# Fitting a nanobody to the strands and loop of a GIN domain

The site on this GIN domain-containing protein from Hyphomicrobiales consists mainly of two short strands joined by a glycine-rich loop. Hydrophobic side chains lie among charges of both signs and backbone groups that can form hydrogen bonds. The chemical problem was to cover the nonpolar surface while satisfying the polar groups beside it.

Target sequence: MNIKGSGNSSATGIADAVNLSISGSGEARFEGLTAQSATVKIRGSGDAKVTAKVDADVSISGSGNVELSGHPAMRRAEIKGNGRIVQVP

Starting nanobody: QVQLVESGGGLVQAGGSLRLSCAASGLIYSIGAVGWFRQAPGKEREFVAAILTTGNTNYADSVKGRFTISRDNSKNTQYLQMNSLKPEDTAVYYCAASRVYVIRRAEDYDYWGQGTQVTVSS

This is the structural model for those sequences.
Amino acid sequence: MNIKGSGNSSATGIADAVNLSISGSGEARFEGLTAQSATVKIRGSGDAKVTAKVDADVSISGSGNVELSGHPAMRRAEIKGNGRIVQVP
Amino acid sequence: QVQLVESGGGLVQAGGSLRLSCAASGLIYSIGAVGWFRQAPGKEREFVAAILTTGNTNYADSVKGRFTISRDNSKNTQYLQMNSLKPEDTAVYYCAASRVYVIRRAEDYDYWGQGTQVTVSS
């Protein structure tokens, strides 16, 4: 899933993997899409909410924020700038 | 919760080196990031360096190439190696830790040490 500009997107359901890329200030509300693995890349000020049961790889360049549900093991967490990665209950 | 104790500050001549240490104790497995901030008299507190528990490091532009942040997981201690020190580096240096993965925003850090003075004379 690629989001460019300021678009908003949401999803629910079940997946083996979620791959999410946000460029710009768009928002992805994917917390209702339960995945085993998640890969999230943000360039800019966009925000993502995702659920991963097993593991996650998150990279943020800029001021974007990622909220992760499911307490995944973090394969990678990289932040350049003022962004945040938060593991939520 | 988490307690942070800094050490290694002091007086050093310009061009010299210091290594700051920050020992962490308590519920340290909940920590996602550790970092250093500094505050000079009459200035706002500024970001210096941070390391995420995943190993990702980040530095303020003013210290890149001169300072190196590292962790020793066996001792629950992080270090700031400061080389090629300049009078502009004079400040109180604060160790900080956050339960989230953050780098530069001081308001996102949950735990703070009491600070250690670094003074660089010309």

All structures and binding outcomes described here were computed, and none was measured. Residues are numbered sequentially along each chain, not by an antibody scheme.

The starting nanobody met the target through two of its binding loops. CDR2 lay along target residues Ala77 to Ile79, while CDR3 reached from Met74 to Val86. Every edit was made in the nanobody, and each design was compared with the parent sequence, meaning the best design up to that point.

## Design 1: Val100Ile + Val102Thr

In CDR3, Val100 rested against target Val86 and Val102 against target Arg84. By the model, the edited nanobody was more likely to bind, and it became the parent sequence. Ile100 reached both Val86 and Arg84, while Thr102 only grazed Ile79, Gly83 and Arg84. Isoleucine's extra carbon may have improved the packing, although the two edits were not separated.

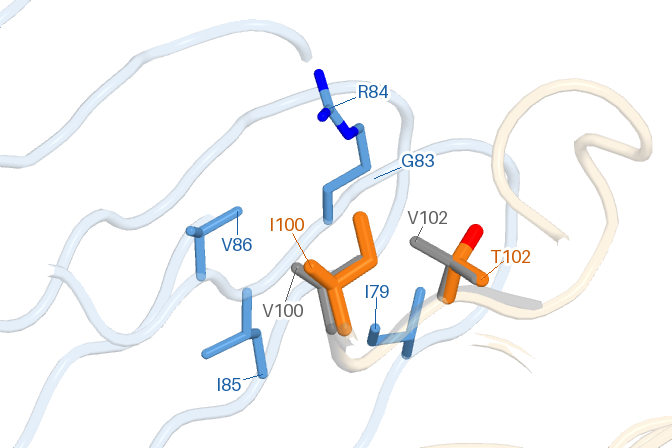
Val100Ile and Val102Thr near target Ile79, Arg84 and Val86, with old side chains gray, new ones orange and target residues blue. These views use one predicted model apiece and draw its polar contacts as dashes; the text goes by what most predictions agree on, which may be fewer bonds.

## Design 2: Ile103Phe + Arg104His

Further along CDR3, Ile103 touched target Ile79 and Arg104 lay against target Gly81. The model rated this design far less likely to bind and could not place it reliably on the target. Two rigid rings may have fitted poorly beside the target's loop, but either edit could have been responsible.

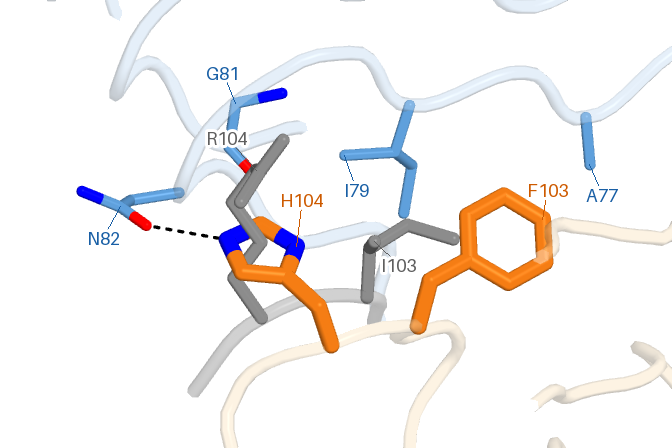
Ile103Phe and Arg104His beside target Ile79, Gly81 and Asn82.

## Design 3: Leu52Phe + Tyr101Phe

Leu52 of CDR2 covered target Ala77 and Ile79. Tyr101 of CDR3 contacted target Met74, Ala77 and Ile85, and its backbone hydrogen-bonded to that of Ile85. Binding became far less likely in the model, with no dependable bound structure. Added bulk at 52 or loss of the hydroxyl at 101 could have disturbed this shared hydrophobic patch.

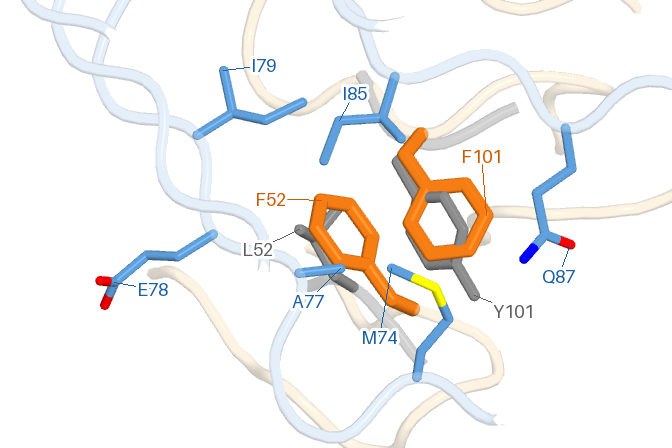
Leu52Phe and Tyr101Phe around target Met74, Ala77, Ile79 and Ile85.

## Design 4: Asn56Ser + Asn58Glu

Both CDR2 asparagines hydrogen-bonded to the backbone of target Ile79, and Asn56 also touched target Glu78. The model judged the new design more likely to bind, so both edits were carried forward. Ser56 stayed against Glu78, and Glu58 lay against target Lys80. An acid beside a lysine plausibly helped offset the lost hydrogen bonds, though no salt bridge was evident and serine may also have contributed.

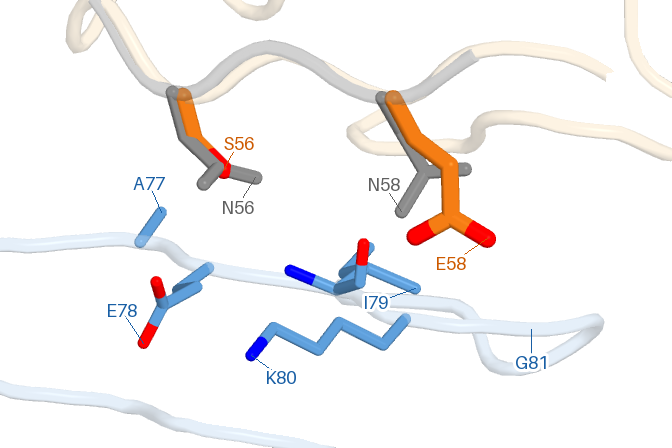
Asn56Ser and Asn58Glu along target Glu78, Ile79 and Lys80.

## Design 5: Ile100Arg + Arg105Asn

Ile100 spanned target Arg84 and Val86, while Arg105 touched target Asn82 and sat near the like charge of Arg84. This pair left the nanobody far less likely to bind, by the model. Asn105 kept the Asn82 contact and hydrogen-bonded to its backbone, but Arg100 lost the packing and brought its own positive charge near Arg84. That exchange of packing for repulsion was the likelier cause.

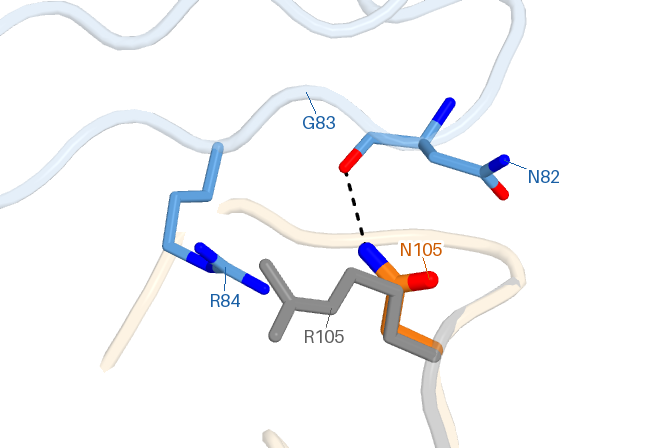
Arg105Asn near target Asn82, Gly83 and Arg84.

## Design 6: Thr54Arg + Ile100Val

Thr54 of CDR2 touched target Ala77 and hydrogen-bonded to its backbone; Ile100 covered target Arg84 and Val86. The predicted likelihood of binding fell sharply. Arg54 reached Met74 and bonded to Ala77 through its own backbone instead, while Val100 retained only Val86. Since valine had served in the starting nanobody, losing threonine's close fit may have mattered more.

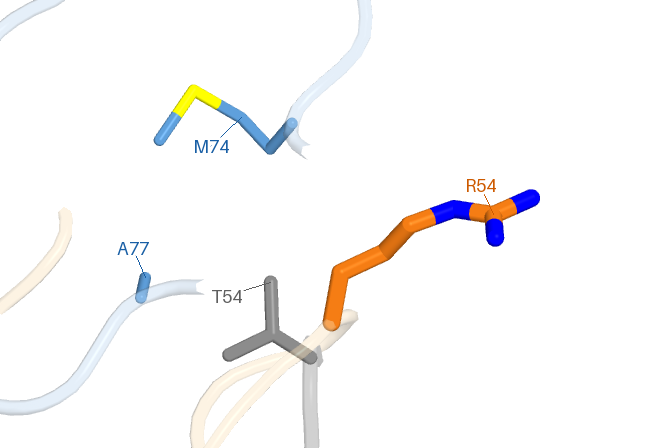
Thr54Arg beside target Met74 and Ala77.

## Design 7: Glu58Leu + Tyr101Phe

Glu58 lay against target Lys80, and Tyr101 against target Met74, Ala77 and Ile85. According to the model, the result was far less likely to bind, and its position on the target was uncertain. Each edit removed a polar group, a carboxylate from CDR2 and a hydroxyl from CDR3, so this design could not show which loss mattered.

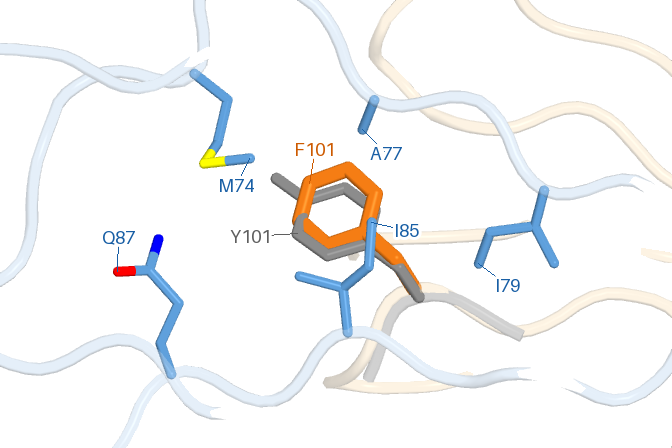
Tyr101Phe among target Met74, Ala77 and Ile85.

## Design 8: Ile100Asp

This single edit replaced the isoleucine covering target Arg84 and Val86 with an acid. The design was less likely to bind, by the model. Asp100 touched both residues and formed a salt bridge with Arg84; elsewhere, nanobody Tyr101 gained target Gln87 and Glu58 lost Lys80. The ion pair apparently did not repay the cost of putting a charge against hydrophobic Val86 and losing a CDR2 contact.

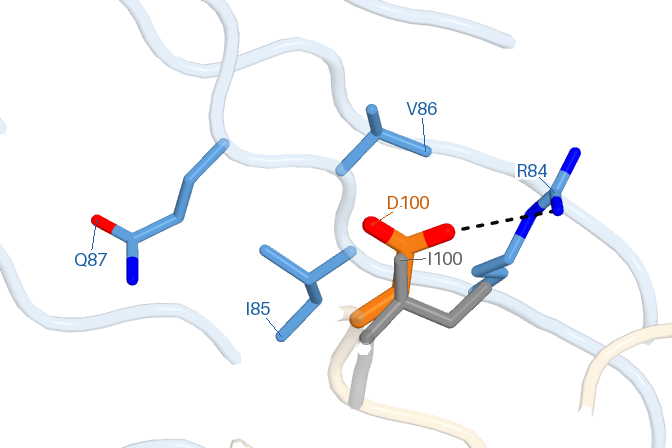
Ile100Asp beside target Arg84 and Val86.

## Design 9: Glu58Phe + Arg105His

In the parent sequence, Glu58 met target Lys80, and Arg105 met target Asn82 close to Arg84. The model found binding far less likely and settled on no trustworthy complex. Histidine should have eased repulsion from Arg84, but any such relief was presumably outweighed by losing the acid at 58 or by a poor fit of either ring.

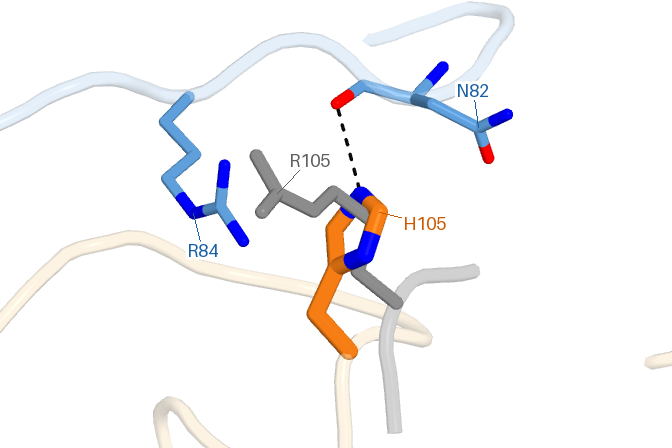
Arg105His near target Asn82 and Arg84.

## Design 10: Thr102Ser + Arg104Thr

Thr102 made only glancing contact with target Ile79, Gly83 and Arg84, and Arg104 rested on target Gly81. Shortening both made the nanobody far less likely to bind in the model, which left the binding geometry unresolved. These modest contacts did not explain so large a loss; a change in the shape of CDR3 was one possibility.

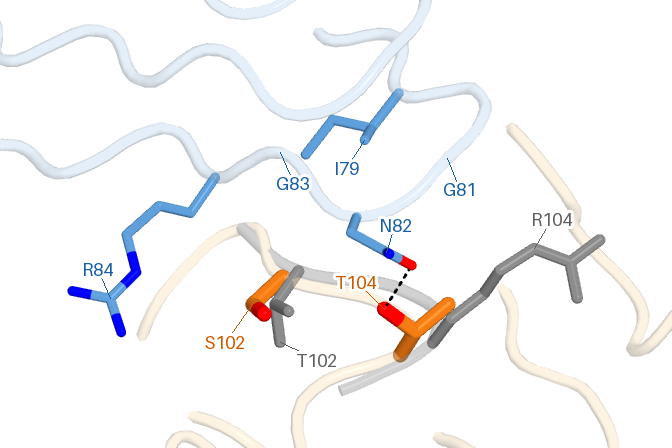
Thr102Ser and Arg104Thr near target Ile79, Gly81, Gly83 and Arg84.

## Design 11: Ser56Ile + Arg104Lys

Ser56 sat against target Glu78, and Arg104 against target Gly81. By the model, this design was far less likely to bind than the parent sequence, and no reliable interface emerged. Isoleucine may have been too bulky and nonpolar beside the glutamate. Alternatively, lysine may have preserved arginine's charge without replacing its flat guanidinium group.

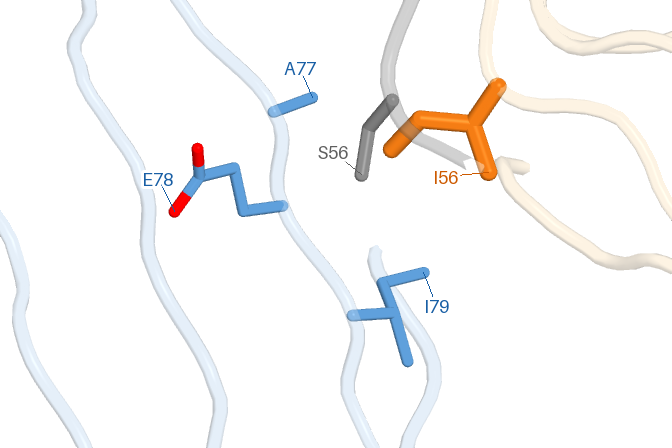
Ser56Ile beside target Ala77, Glu78 and Ile79.

## Design 12: Ser56Lys + Tyr101Phe

Ser56 touched target Glu78, while Tyr101 occupied the patch formed by target Met74, Ala77 and Ile85. Binding was predicted to be far less likely, and the nanobody could not be positioned with confidence. Lysine offered a charge complementary to Glu78, but it may have been too long, or the tyrosine edit may have masked any benefit.

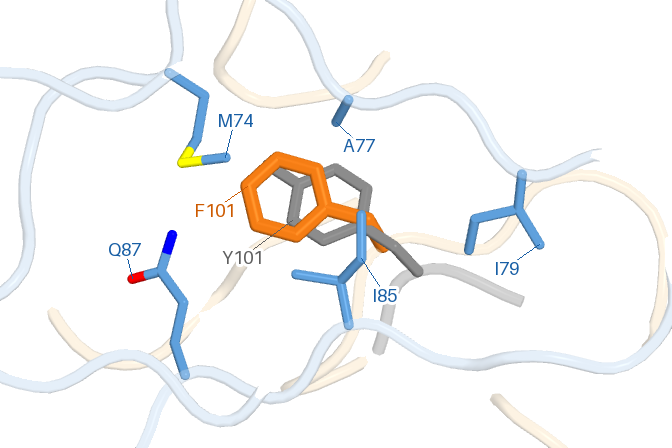
Tyr101Phe against target Met74, Ala77, Ile79 and Ile85.

## Design 13: Leu52Val + Asp108Gln

Leu52 covered target Ala77 and Ile79, and Asp108 of CDR3 formed a salt bridge with target Arg84. The model considered the variant far less likely to bind and gave it no firm placement. Valine had less reach and glutamine had no charge, so weaker packing, the missing ion pair or both could have explained the loss.

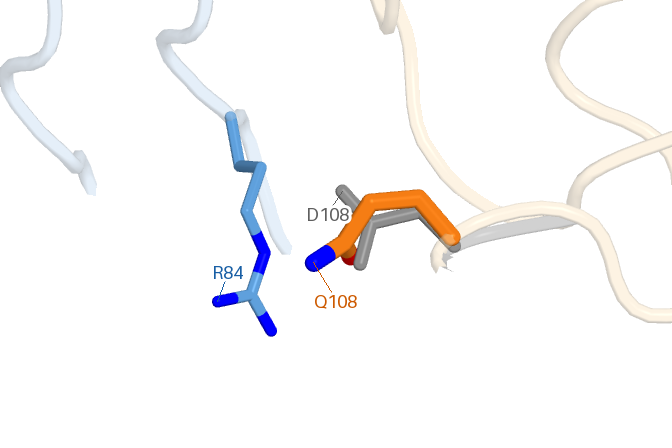
Asp108Gln near target Arg84, with the variant laid onto the parent sequence's pose.

## Design 14: Glu58Leu

Here the glutamate beside target Lys80 was changed on its own. The nanobody became far less likely to bind, by the model. Leu58 still touched Lys80, which suggested that contact alone was insufficient and that the carboxylate's charge or hydrogen bonding mattered. This edit could also have accounted for much of the loss in Design 7.

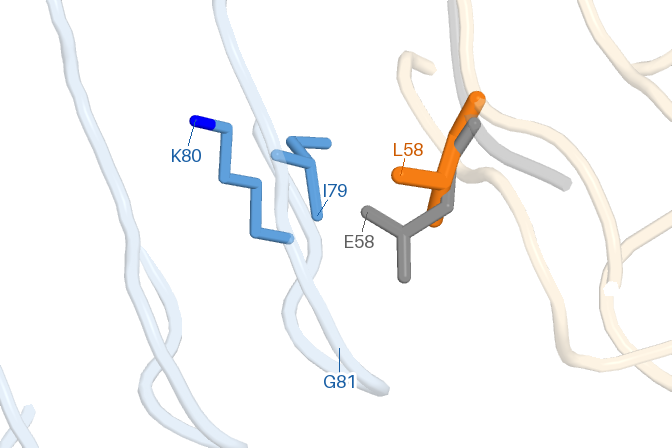
Glu58Leu beside target Ile79, Lys80 and Gly81.

## Design 15: Ile100Gln + Tyr101Phe

These CDR3 neighbors covered target Arg84 and Val86 (Ile100) and Met74, Ala77 and Ile85 (Tyr101). The modelled chance of binding dropped steeply, and the bound arrangement was unclear. Polar glutamine may have suited Val86 poorly, as aspartate had seemed to. Tyr101Phe had again accompanied a large loss, but always with a second edit, so its own effect remained unknown.

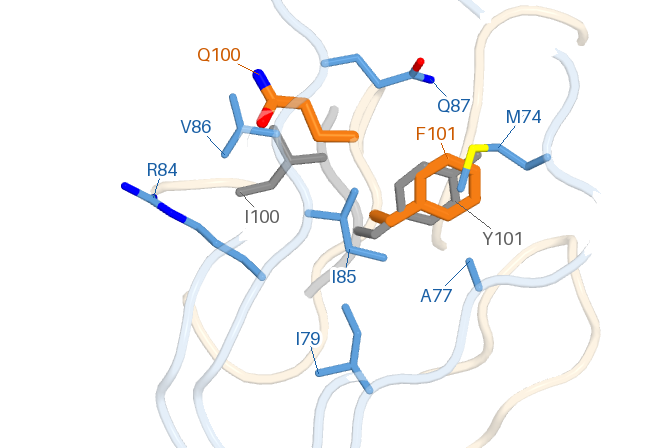
Ile100Gln and Tyr101Phe near target Met74, Arg84, Ile85 and Val86.

## Design 16: Thr54Phe

Thr54 lay against target Ala77 and hydrogen-bonded to its backbone. With phenylalanine there, the model made binding far less likely and produced no convincing complex. The ring was much larger and lacked a hydroxyl. Together with the arginine in Design 6, this suggested that the position needed a small side chain able to bond to the strand.

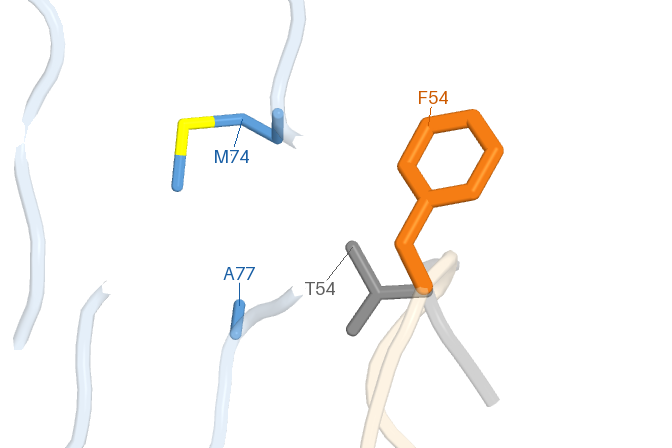
Thr54Phe next to target Met74 and Ala77.

## Design 17: Ile103Thr

Ile103 made a hydrophobic contact with target Ile79. The threonine variant was more likely to bind, by the model, and became the parent sequence. Thr103 kept that contact and added a hydrogen bond to the backbone of target Gly81, while nanobody Leu52 gained target Glu78. Threonine probably suited this boundary between strand and loop because it combined a branched shape with a hydroxyl.

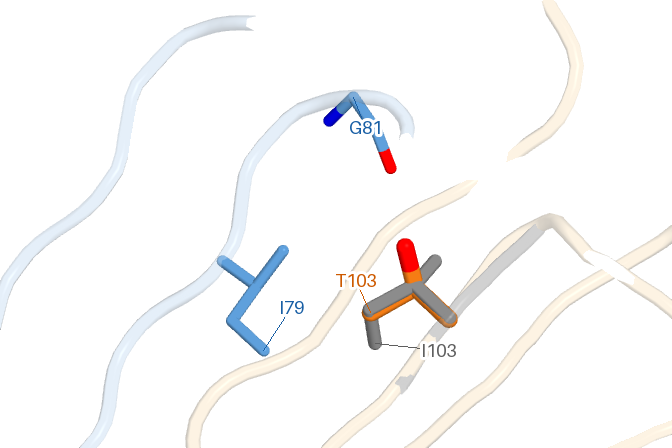
Ile103Thr beside target Ile79 and Gly81.

## Design 18: Gly32Lys + Ser98Ala

Neither Gly32 in CDR1 nor Ser98 in CDR3 had a persistent contact with the target. The model found the edited nanobody more likely to bind, and both edits were kept. Lys32 just brushed target Gln87, Ala98 made no lasting contact, and Leu52 lost Glu78. These contacts did not explain the gain, which may have come from altered loop conformation.

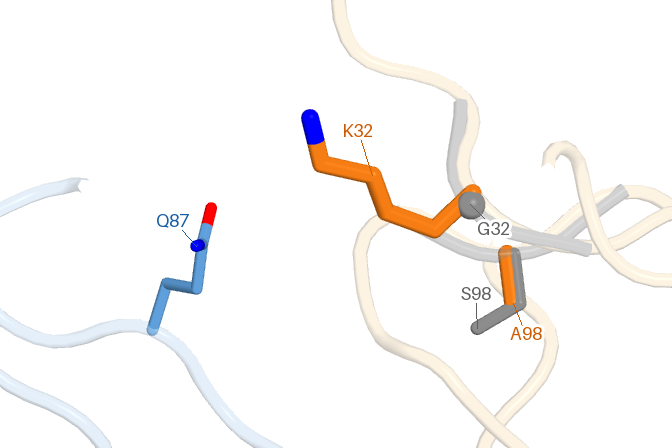
Gly32Lys and Ser98Ala, shown with target Gln87.

## The resulting nanobody

Design 18 was the best overall and, by the model, far more likely to bind than the starting nanobody. It carried Gly32Lys + Asn56Ser + Asn58Glu + Ser98Ala + Val100Ile + Val102Thr + Ile103Thr, and its interface was predicted with confidence.

Final sequence: QVQLVESGGGLVQAGGSLRLSCAASGLIYSIKAVGWFRQAPGKEREFVAAILTTGSTEYADSVKGRFTISRDNSKNTQYLQMNSLKPEDTAVYYCAAARIYTTRRAEDYDYWGQGTQVTVSS

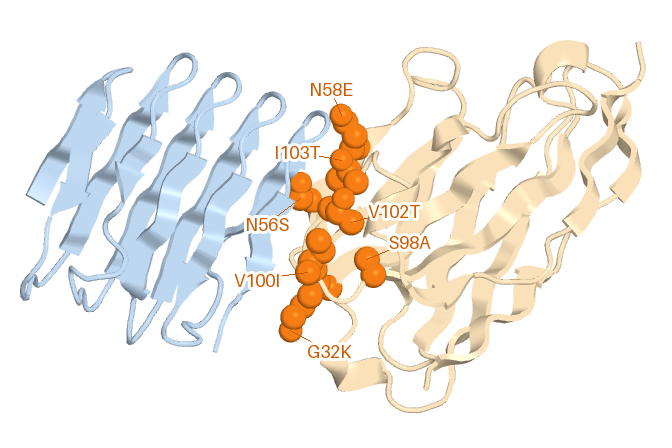
The whole final complex, with the target pale blue, the nanobody pale orange and side chains that differ from the start as orange spheres.

## What this target wants from a binder

The predictions favored hydrophobic packing bordered by compact hydrogen-bonding groups. Nanobody Leu52 and Tyr101 covered target Met74, Ala77, Ile79 and Ile85, and Tyr101 paired with the Ile85 backbone. Isoleucine was preferred at 100, across target Arg84 and Val86. Threonine suited 54 and 103, where it combined packing with bonds to the backbones of target Ala77 and Gly81.

Acids were favored near the target's basic residues at two positions. Nanobody Glu58 lay against Lys80 and, in the final complex, hydrogen-bonded to the Gly81 backbone, while Asp108 formed a salt bridge with Arg84. Nanobody Ser56 met Glu78, the Thr57 backbone bonded to Lys80, and Arg104 and Arg105 lay against Gly81 and Asn82.

The clearest things to avoid, by the model, were bulk at 54, a hydrophobic replacement at 58 and a charge at 100, even one that formed a salt bridge. The predictions also favored retaining Leu52, Ser56, Tyr101, Arg104, Arg105 and Asp108, though less conclusively, because each was replaced only alongside another edit.